# A nanobody against a Pedobacter DUF3168 domain-containing protein

Target: MSYSSIEIVNVLNQTIANSILMSDAQRPNGSIYKDERPTGSVLEDLVILALSFDREDVQQGVLKLNIYVPNLVFPDRPEDKYLPDTVRMLYLSRLANTALGEGEEIWDPSGKFCFEILMDKIEHNEAREHYVSFDIQFYAIN

Starting nanobody, numbered sequentially along the chain: DVQLQESGGGLVQAGGSLRLSCAASGSVSSFHYMGWWRQAPGKEREFVARIFSDGSTNLADSVKGRFTISIDSAENTLALQMNRLKPEDTAVYYCFANRDAQYWGQGTQVTVSS

A model of the two together, with the target as the first chain:
């Protein structure tokens, strides 16, 4: 009866893939991945993670969407390898917010899955790769 | 392996115009985007404008309405048309391209006198 985390992630993946986030003229140039992107990627990849969910009649939980943006490296400061490209990150943050409802609920075509961005922020991983990170509340019926 | 070379910088009076060009050793249409960054003395390098392979653009708020970024595929160059220049536009302007790596030009000086 309840949906698996993989099924929920697949629905969000498809929702993003069909949105202006991936069709806009200035879209991220990478691909959408579940859990991990290729090691050493220099592209603007999207990664979807499942953080939590329940198994009630109306399933709910939290997904994370990370949009990676390559660090800037200026030739006169080659030792500064971890400078975030905040101009590009801000643009992609706004595009993603627009694509995913501008803070309102959006529904998949089946009407069974609902997503809502809770918050976003700039983060980095242990390798100092920077990304815009979104916490996304979901609801799934049945 | 990609080389970028700027030209067109110089000294100009406030209110005047300049056109910067950036020649690329690879096809300008092969990049995800190209653009211009600038750095004034004692300041951090800042974004000015970028153009994507489909021709869409972004400009910094400080130059919006005054600067235009374009690609000339026939000449294989990136251009920045700068109108109504202000003393605050005085900086070294760097051509930038993004594809499989980040590529930078050597920079061209723009000086706007009041």
């Amino acid at each position: 009866m309840s949906y698996s985390s993989i099924e929920i992630v697949n629905v969000l993946n498809q929702t993003i893939a069909n949105s202006i986030l991936m069709s806009d003229a200035q879209r991220p140039n990478g691909s959408i991945y579940k859990d991990e992107r290729p090691t050493g990627s220099v592209l603007e990849d999207l990664v979807i993670l499942a953080l939590s969910f329940d198994r009630e009649d109306v399933q709910q939980g939290v997904l994370k969407l990370n949009i990676y943006v390559p660090n800037l490296v200026f030739p006169d400061r080659p030792e500064d390898k971890y400078l975030p490209d905040t101009v590009r990150m801000l643009y992609l943050s706004r595009l993603a917010n627009t694509a995913l409802g501008e803070g309102e609920e959006i529904w998949d075509p089946s009407g069974k899955f609902c997503f809502e961005i809770l918050m976003d922020k700039i983060e980095h991983n242990e390798a100092r790769e920077h990304y815009v990170s979104f916490d996304i509340q979901f609801y799934a019926i049945n | 392996d990609v080389q970028l070379q700027e030209s067109g910088g110089g000294l100009v009076q406030a209110g005047g115009s300049l056109r910067l060009s950036c020649a690329a050793s690879g096809s300008v249409s092969s990049f995800h985007y190209m653009g211009w960054w600038r750095q004034a003395p004692g300041k951090e390098r800042e974004f000015v404008a970028r153009i994507f392979s489909d021709g869409s653009t972004n400009l910094a708020d400080s130059v919006k309405g005054r600067f235009t970024i374009s690609i000339d595929s026939a000449e294989n160059t990136l251009a920045l048309q700068m109108n109504r220049l202000k003393p605050e536009d005085t900086a070294v302007y760097y051509c930038f391209a993004n594809r499989d790596a980040q590529y930078w030009g050597q920079g061209t000086q723009v000086t706007v006198s009041s």

Nothing here was assayed: all structures and effects on binding are predictions.

## CDR2 and its neighbours

Trial 1 changes phenylalanine 52 to tyrosine, serine 53 to lysine and serine 56 to alanine in CDR2, and aspartate 100 to glutamate in CDR3. Phe52 lies against the target's Gln26 and Arg88, while the others make little or no contact. If these substitutions are introduced, binding is predicted to weaken. Tyr52 trades the target's Arg88 for Tyr91, and the binder's Asp54 leaves the target's Ala25. Those losses may outweigh a new salt bridge from the binder's Glu44 to the target's Arg77.

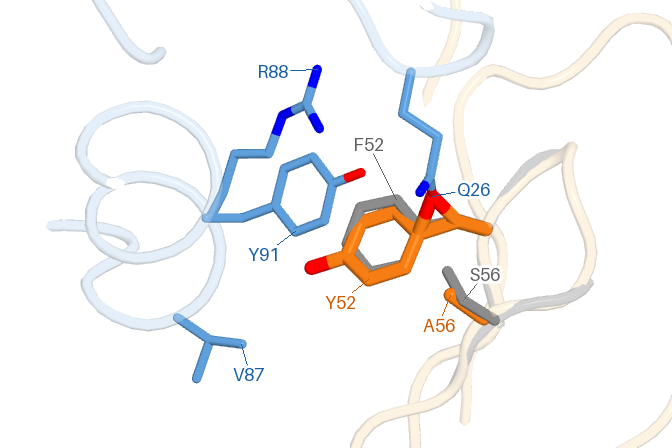
Phenylalanine 52 to tyrosine and serine 56 to alanine, with old side chains gray, new ones orange, and target Gln26, Val87, Arg88 and Tyr91 blue. Dashes in these pictures mark polar contacts in a single prediction; some don't hold up in repeat predictions, and the text doesn't count them.

Trial 2 changes aspartate 54 to glutamate and serine 56 to glycine. Asp54 rests on the target's Ala25, and Ser56 grazes Ala25 and Gln26. Evaluated together, the substitutions help predicted binding. Glu54 keeps its packing and adds a salt bridge to the target's Arg27, probably because the extra methylene lends it reach, though Gly56 may also contribute. This design becomes the parent.

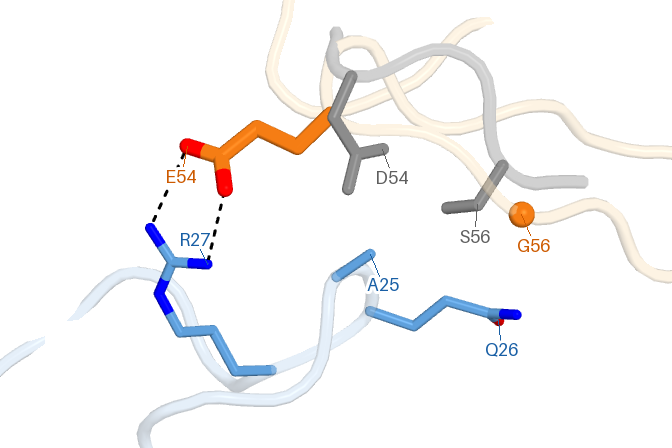
Aspartate 54 to glutamate and serine 56 to glycine, with target Ala25, Gln26 and Arg27.

Trial 3 changes histidine 32 to threonine and tyrosine 33 to aspartate in CDR1, plus glycine 56 to arginine and asparagine 58 to lysine. His32 hydrogen-bonds to the target's Arg27 backbone and leans on Asn29, Asn58 bonds to the target's Gln26, and the other two contribute little. Should these be made, predicted recognition deteriorates sharply. No reliable complex emerges, so the cause is uncertain, but two hydrogen-bonding residues have gone at once.

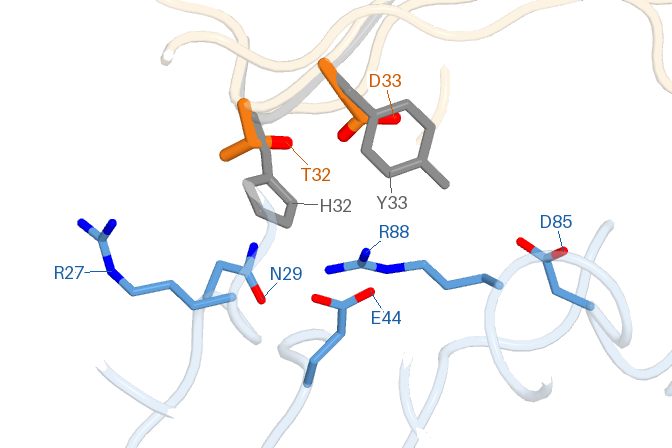
Histidine 32 to threonine and tyrosine 33 to aspartate, overlaid on the parent's pose, with target Arg27, Asn29 and Asp85.

## Position 50 and the target's Asp85 to Arg88

Trial 4 changes arginine 50 to lysine and arginine 99 to histidine. Arg50 forms a salt bridge with the target's Asp85, close to the like charge of Arg88; Arg99 skims the target's Asn29 and Leu43. Swapping these in leaves an equally good predicted binder, and the parent stays. Lys50 loses the bridge and only brushes the target's Val87 and Arg88, while His99 remains peripheral. Reduced repulsion may offset the lost attraction.

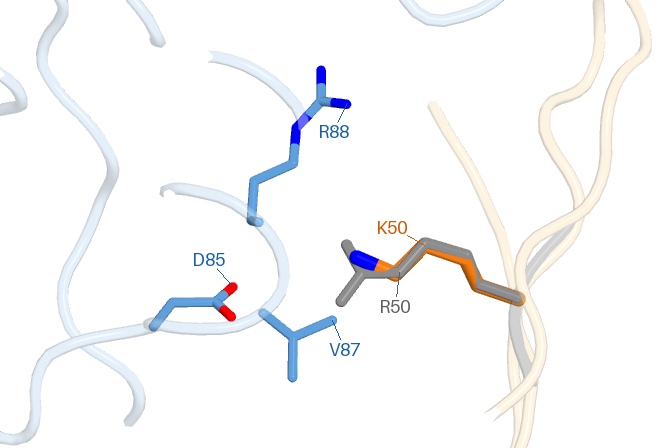
Arginine 50 to lysine, with target Asp85, Val87 and Arg88.

Trial 5 combines arginine 50 to lysine, phenylalanine 52 to histidine, glycine 55 to arginine and threonine 57 to isoleucine. Arg50 and Phe52 both sit by the target's Arg88, and the other two graze its Gln26. Computed against the parent, the outcome is strongly negative, with no dependable pose. Lys50 was tolerated before, so suspicion falls on the others, perhaps the more polar ring at 52 or the lost flexibility of glycine.

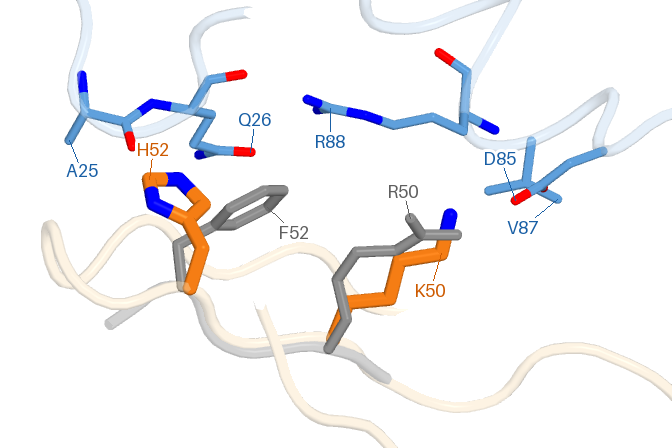
Phenylalanine 52 to histidine and arginine 50 to lysine, overlaid on the parent's pose, with target Gln26, Asp85 and Arg88.

Trial 6 changes arginine 50 to isoleucine, glycine 56 to methionine, threonine 57 to aspartate and asparagine 58 to isoleucine. Arg50 pairs with the target's Asp85, Asn58 bonds to its Gln26, and the middle two skim that glutamine. The set is likely a major setback. The binder cannot be placed with confidence, plausibly because isoleucine can make neither polar interaction.

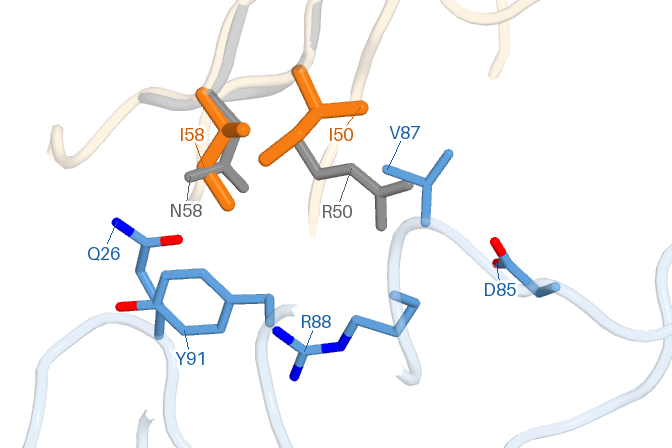
Arginine 50 and asparagine 58 to isoleucine, overlaid on the parent's pose, with target Gln26, Asp85 and Arg88.

Trial 7 changes tyrosine 33 to asparagine, arginine 50 to lysine, glycine 55 to tyrosine and asparagine 58 to tyrosine. Tyr33 and Arg50 face the target's Asp85, and Gly55 and Asn58 its Gln26. If these go in, binding is expected to weaken greatly. The pose is unresolved; two new rings may crowd the target's Gln26, but no single substitution can be blamed.

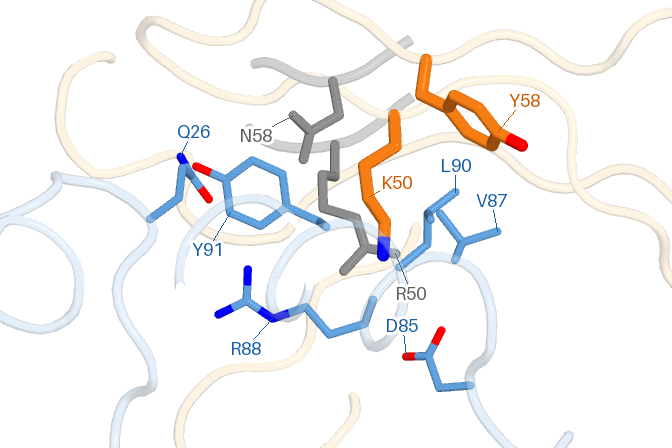
Arginine 50 to lysine and asparagine 58 to tyrosine, with target Gln26, Asp85 and Arg88.

## The loops facing the target's Ala25 to Asn29

Trial 8 changes only phenylalanine 52 to proline, replacing the ring that lies against the target's Gln26 and Arg88. On evaluation, it badly hurts predicted binding. Pro52 packs against the target's Ala25 and Gln26 but misses Arg88. The binder also loses Glu54's salt bridge and Asn58's hydrogen bond, suggesting that the phenyl ring helps seat all of CDR2.

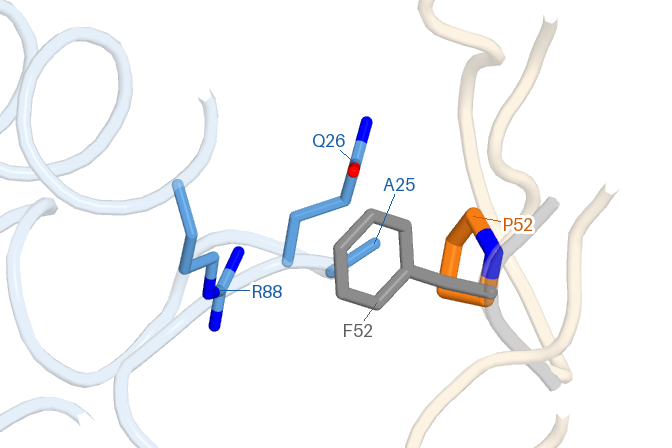
Phenylalanine 52 to proline, with target Ala25, Gln26 and Arg88.

Trial 9 changes asparagine 98 to tyrosine, at a CDR3 position with no consistent target contact. Should this be made, modelled recognition improves. Tyr98 packs against the target's Asn29, Glu44 and Pro70, and hydrogen-bonds to Asn29 and the Val42 backbone. The binder's His32 also gains a bond to the target's Glu44. Tyrosine apparently fills unused space whose polar lining suits its hydroxyl. This is the new parent.

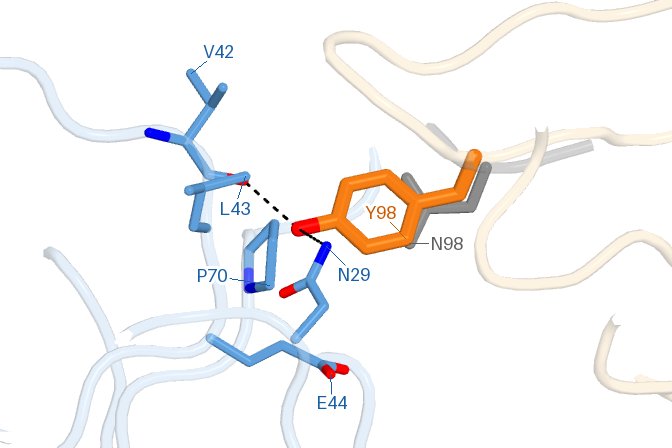
Asparagine 98 to tyrosine, with target Asn29, Val42, Glu44 and Pro70.

Trial 10 changes phenylalanine 52 to leucine, glutamate 54 to aspartate, glycine 56 to alanine and tyrosine 98 to glutamine. These positions hold the target's Arg88, pair with its Arg27, graze its Gln26 and pack by its Pro70, respectively. Swapping them leaves a far weaker predicted binder with no trustworthy pose. Removing two rings while shortening the acid probably strips away too much.

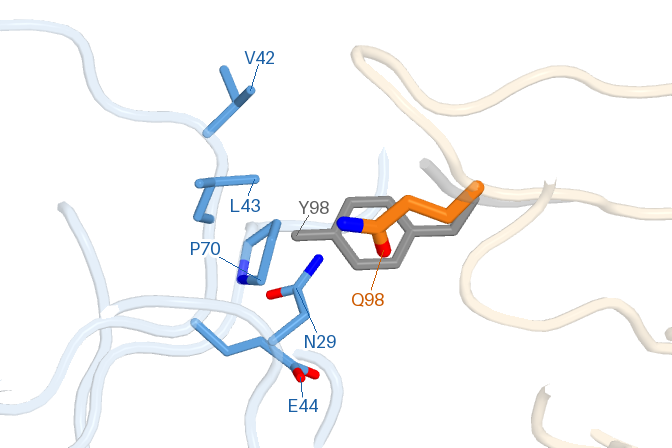
Tyrosine 98 to glutamine, overlaid on the parent's pose, with target Asn29, Val42, Glu44 and Pro70.

Trial 11 changes histidine 32 to tyrosine and glutamate 54 to aspartate. His32 now bonds to the target's Glu44, Arg88 and Arg27 backbone, and Glu54 bridges to Arg27. Computed against the parent, the result is strongly negative. Tyr32 keeps the backbone bond but drops the other two, and Asp54 again seems too short for the salt bridge. The binder's Tyr98 also loses its bond to the target's Asn29 and its packing on Glu44, so the damage appears to spread.

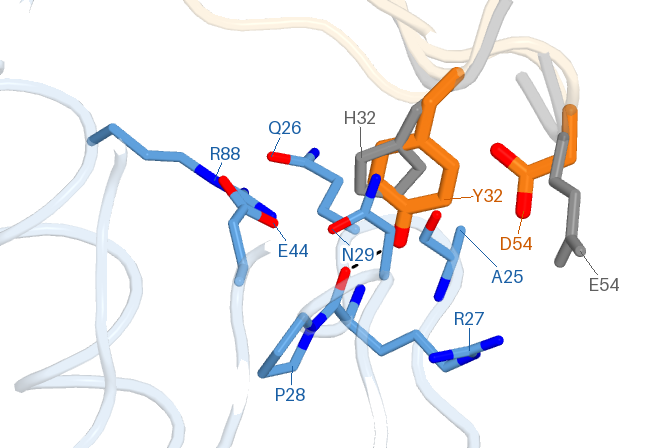
Histidine 32 to tyrosine and glutamate 54 to aspartate, with target Arg27, Asn29, Glu44 and Arg88.

Trial 12 changes histidine 32 to tryptophan alone, at the same polar junction of the target's Arg27, Asn29, Glu44 and Arg88. It is likely a wash, and the parent stands. Trp32 retains the backbone bond and the Asn29 contact, and its added packing on the target's Arg27 may compensate for the bonds lost to Glu44 and Arg88.

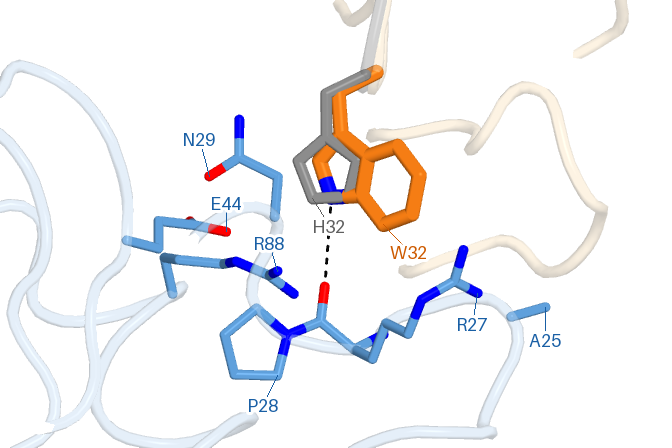
Histidine 32 to tryptophan, with target Arg27, Asn29, Glu44 and Arg88.

Trial 13 joins histidine 32 to tryptophan with serine 53 to lysine, threonine 57 to histidine and arginine 99 to glycine. His32 bonds at that junction, Ser53 has no steady contact, and Thr57 and Arg99 merely skim the target. If all four are introduced, binding is predicted to improve, and they are carried forward. Trp32 sits as it did alone, and the others still make little or no contact. Since tryptophan alone was neutral, the gain presumably involves its companions, but the contacts do not explain it.

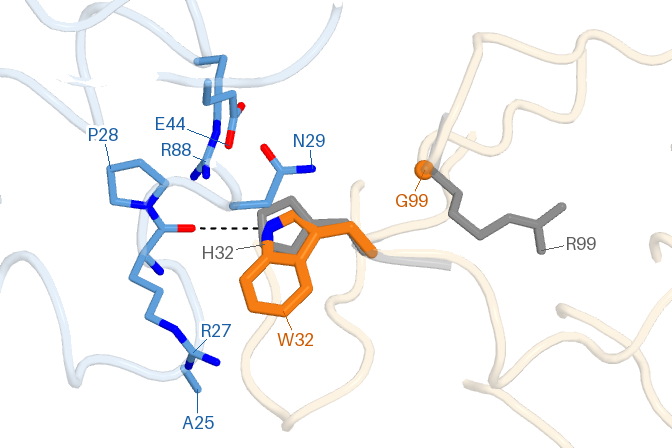
Histidine 32 to tryptophan and arginine 99 to glycine, with target Arg27, Asn29, Glu44 and Arg88.

## Around the target's Arg88

Trial 14 changes tyrosine 33 to glycine, arginine 50 to glycine, phenylalanine 52 to leucine and asparagine 58 to tyrosine. The first three surround the target's Arg88, and Asn58 bonds to its Gln26. Evaluated as a group, they severely hurt predicted binding. No convincing pose remains, possibly because two glycines hollow out this face of the binder.

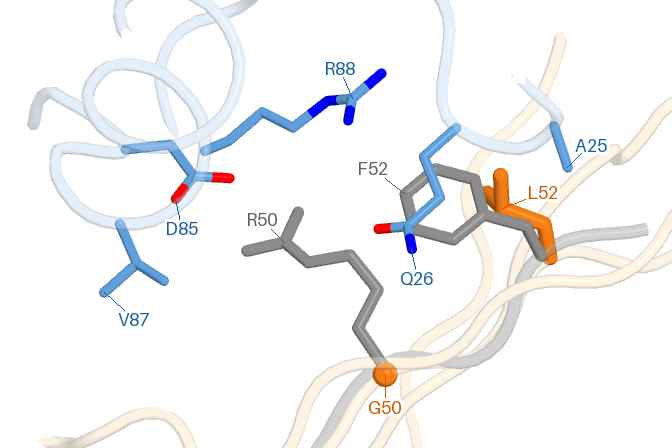
Phenylalanine 52 to leucine and arginine 50 to glycine, overlaid on the parent's pose, with target Gln26, Asp85 and Arg88.

Trial 15 changes phenylalanine 52 to isoleucine, again replacing the ring against the target's Gln26 and Arg88. Should this be made, recognition is expected to deteriorate. Ile52 touches only Gln26, and although the binder's Tyr33 picks up the target's Arg88 and Glu44, that seems insufficient. A flat phenyl face probably suits the arginine better than a branched chain does.

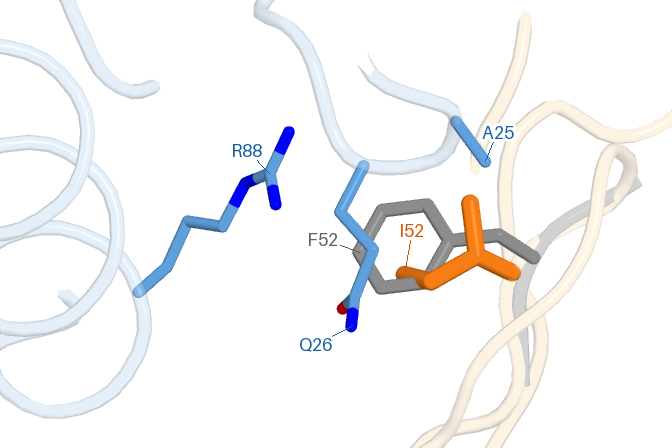
Phenylalanine 52 to isoleucine, with target Ala25, Gln26 and Arg88.

Trial 16 changes arginine 50 to phenylalanine. Arg50 bridges to the target's Asp85 and now packs on Arg88. The swap leaves a much weaker predicted binder. Phe50 settles on the target's Val87 and Leu90, and the pose shifts, moving Trp32 off the target's Arg27 and Asn29. As lysine was tolerated without the bridge, the problem may be a rigid, uncharged ring replacing a flexible cation.

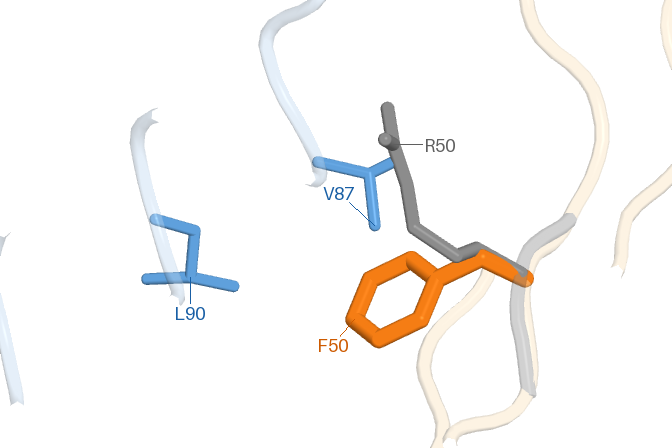
Arginine 50 to phenylalanine, with the parent overlaid on the new pose, beside target Val87 and Leu90.

## Across the CDR loops

Trial 17 changes phenylalanine 52 to valine, glycine 56 to leucine, phenylalanine 96 to tyrosine and tyrosine 98 to phenylalanine. Phe52 meets the target's Gln26 and Arg88, Gly56 and Phe96 graze its Gln26 and Leu72, and Tyr98 bonds to its Asn29 and Val42. Computed against the parent, the outcome is heavily negative. Phe98 keeps the packing but, lacking a hydroxyl, loses both bonds. Val52 misses the target's Arg88, and the salt bridges from Arg50 and Glu54 disappear. Any of these could contribute.

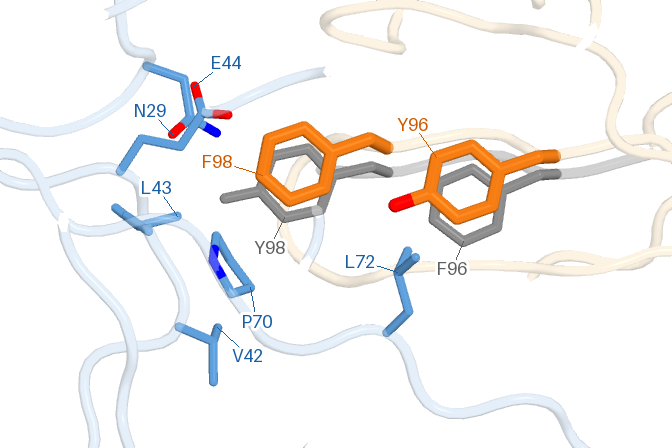
Tyrosine 98 to phenylalanine and phenylalanine 96 to tyrosine, with target Asn29, Val42, Pro70 and Leu72.

Trial 18 changes tryptophan 32 to glutamate, arginine 50 to isoleucine, glutamate 54 to tryptophan and aspartate 100 to tyrosine. Trp32 and Glu54 hold the target's Arg27, Arg50 pairs with its Asp85, and Asp100 brushes its Val42. This is likely a large setback. The pose becomes indeterminate, perhaps because both CDR2 salt bridges go along with the indole.

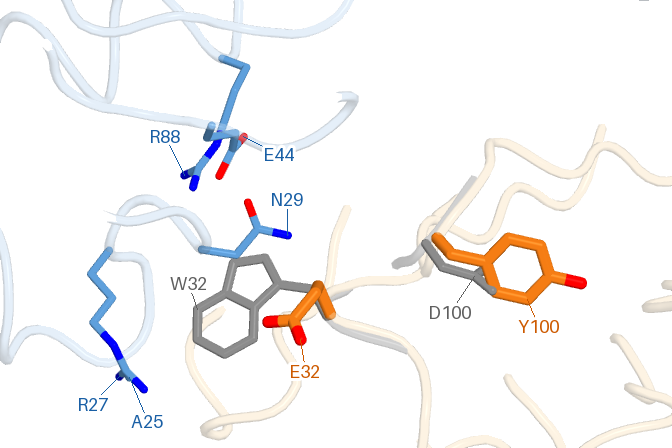
Tryptophan 32 to glutamate and aspartate 100 to tyrosine, overlaid on the parent's pose, with target Arg27, Asn29 and Glu44.

## What this target wants

The best design comes from trial 13, with a confidently modelled interface and far better predicted binding than the start. It carries Trp32, Lys53, Glu54, Gly56, His57, Tyr98 and Gly99.

Final sequence: DVQLQESGGGLVQAGGSLRLSCAASGSVSSFWYMGWWRQAPGKEREFVARIFKEGGHNLADSVKGRFTISIDSAENTLALQMNRLKPEDTAVYYCFAYGDAQYWGQGTQVTVSS

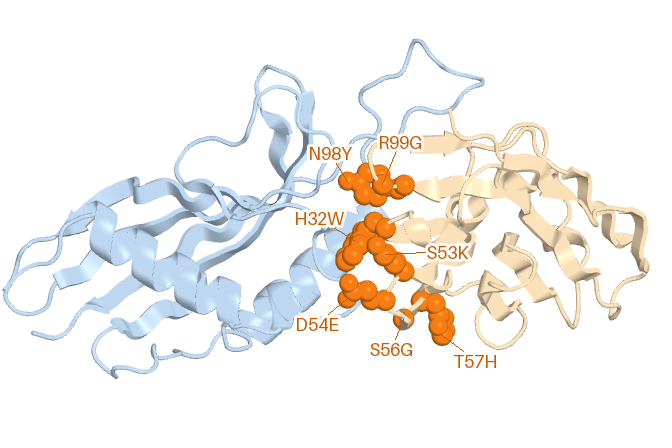
The final complex, target pale blue and binder pale orange, with side chains that differ from the start as orange spheres.

The predictions favor tyrosine at binder position 98, packing and hydrogen-bonding among the target's Asn29, Val42, Glu44 and Pro70. They favor phenylalanine at 52 against the target's Gln26 and Arg88, and glutamate at 54, long enough to reach its Arg27. Position 50 prefers a flexible cation near the target's Asp85, and 32 accepts histidine or tryptophan against its Arg27 backbone. Asn58 bonds to the target's Gln26 and seems worth keeping, though it was never changed alone.

The binder's Arg45, Gln102 and Trp104 hold the target's Asn71 to Asp76 stretch, and Phe47 covers the target's Val87. These were never varied, so their importance is inferred from contacts only.

The predictions argue against proline or isoleucine at 52 and phenylalanine at 50. Less directly, they discourage shortening Glu54, removing the Tyr98 hydroxyl, or replacing several of these anchors at once.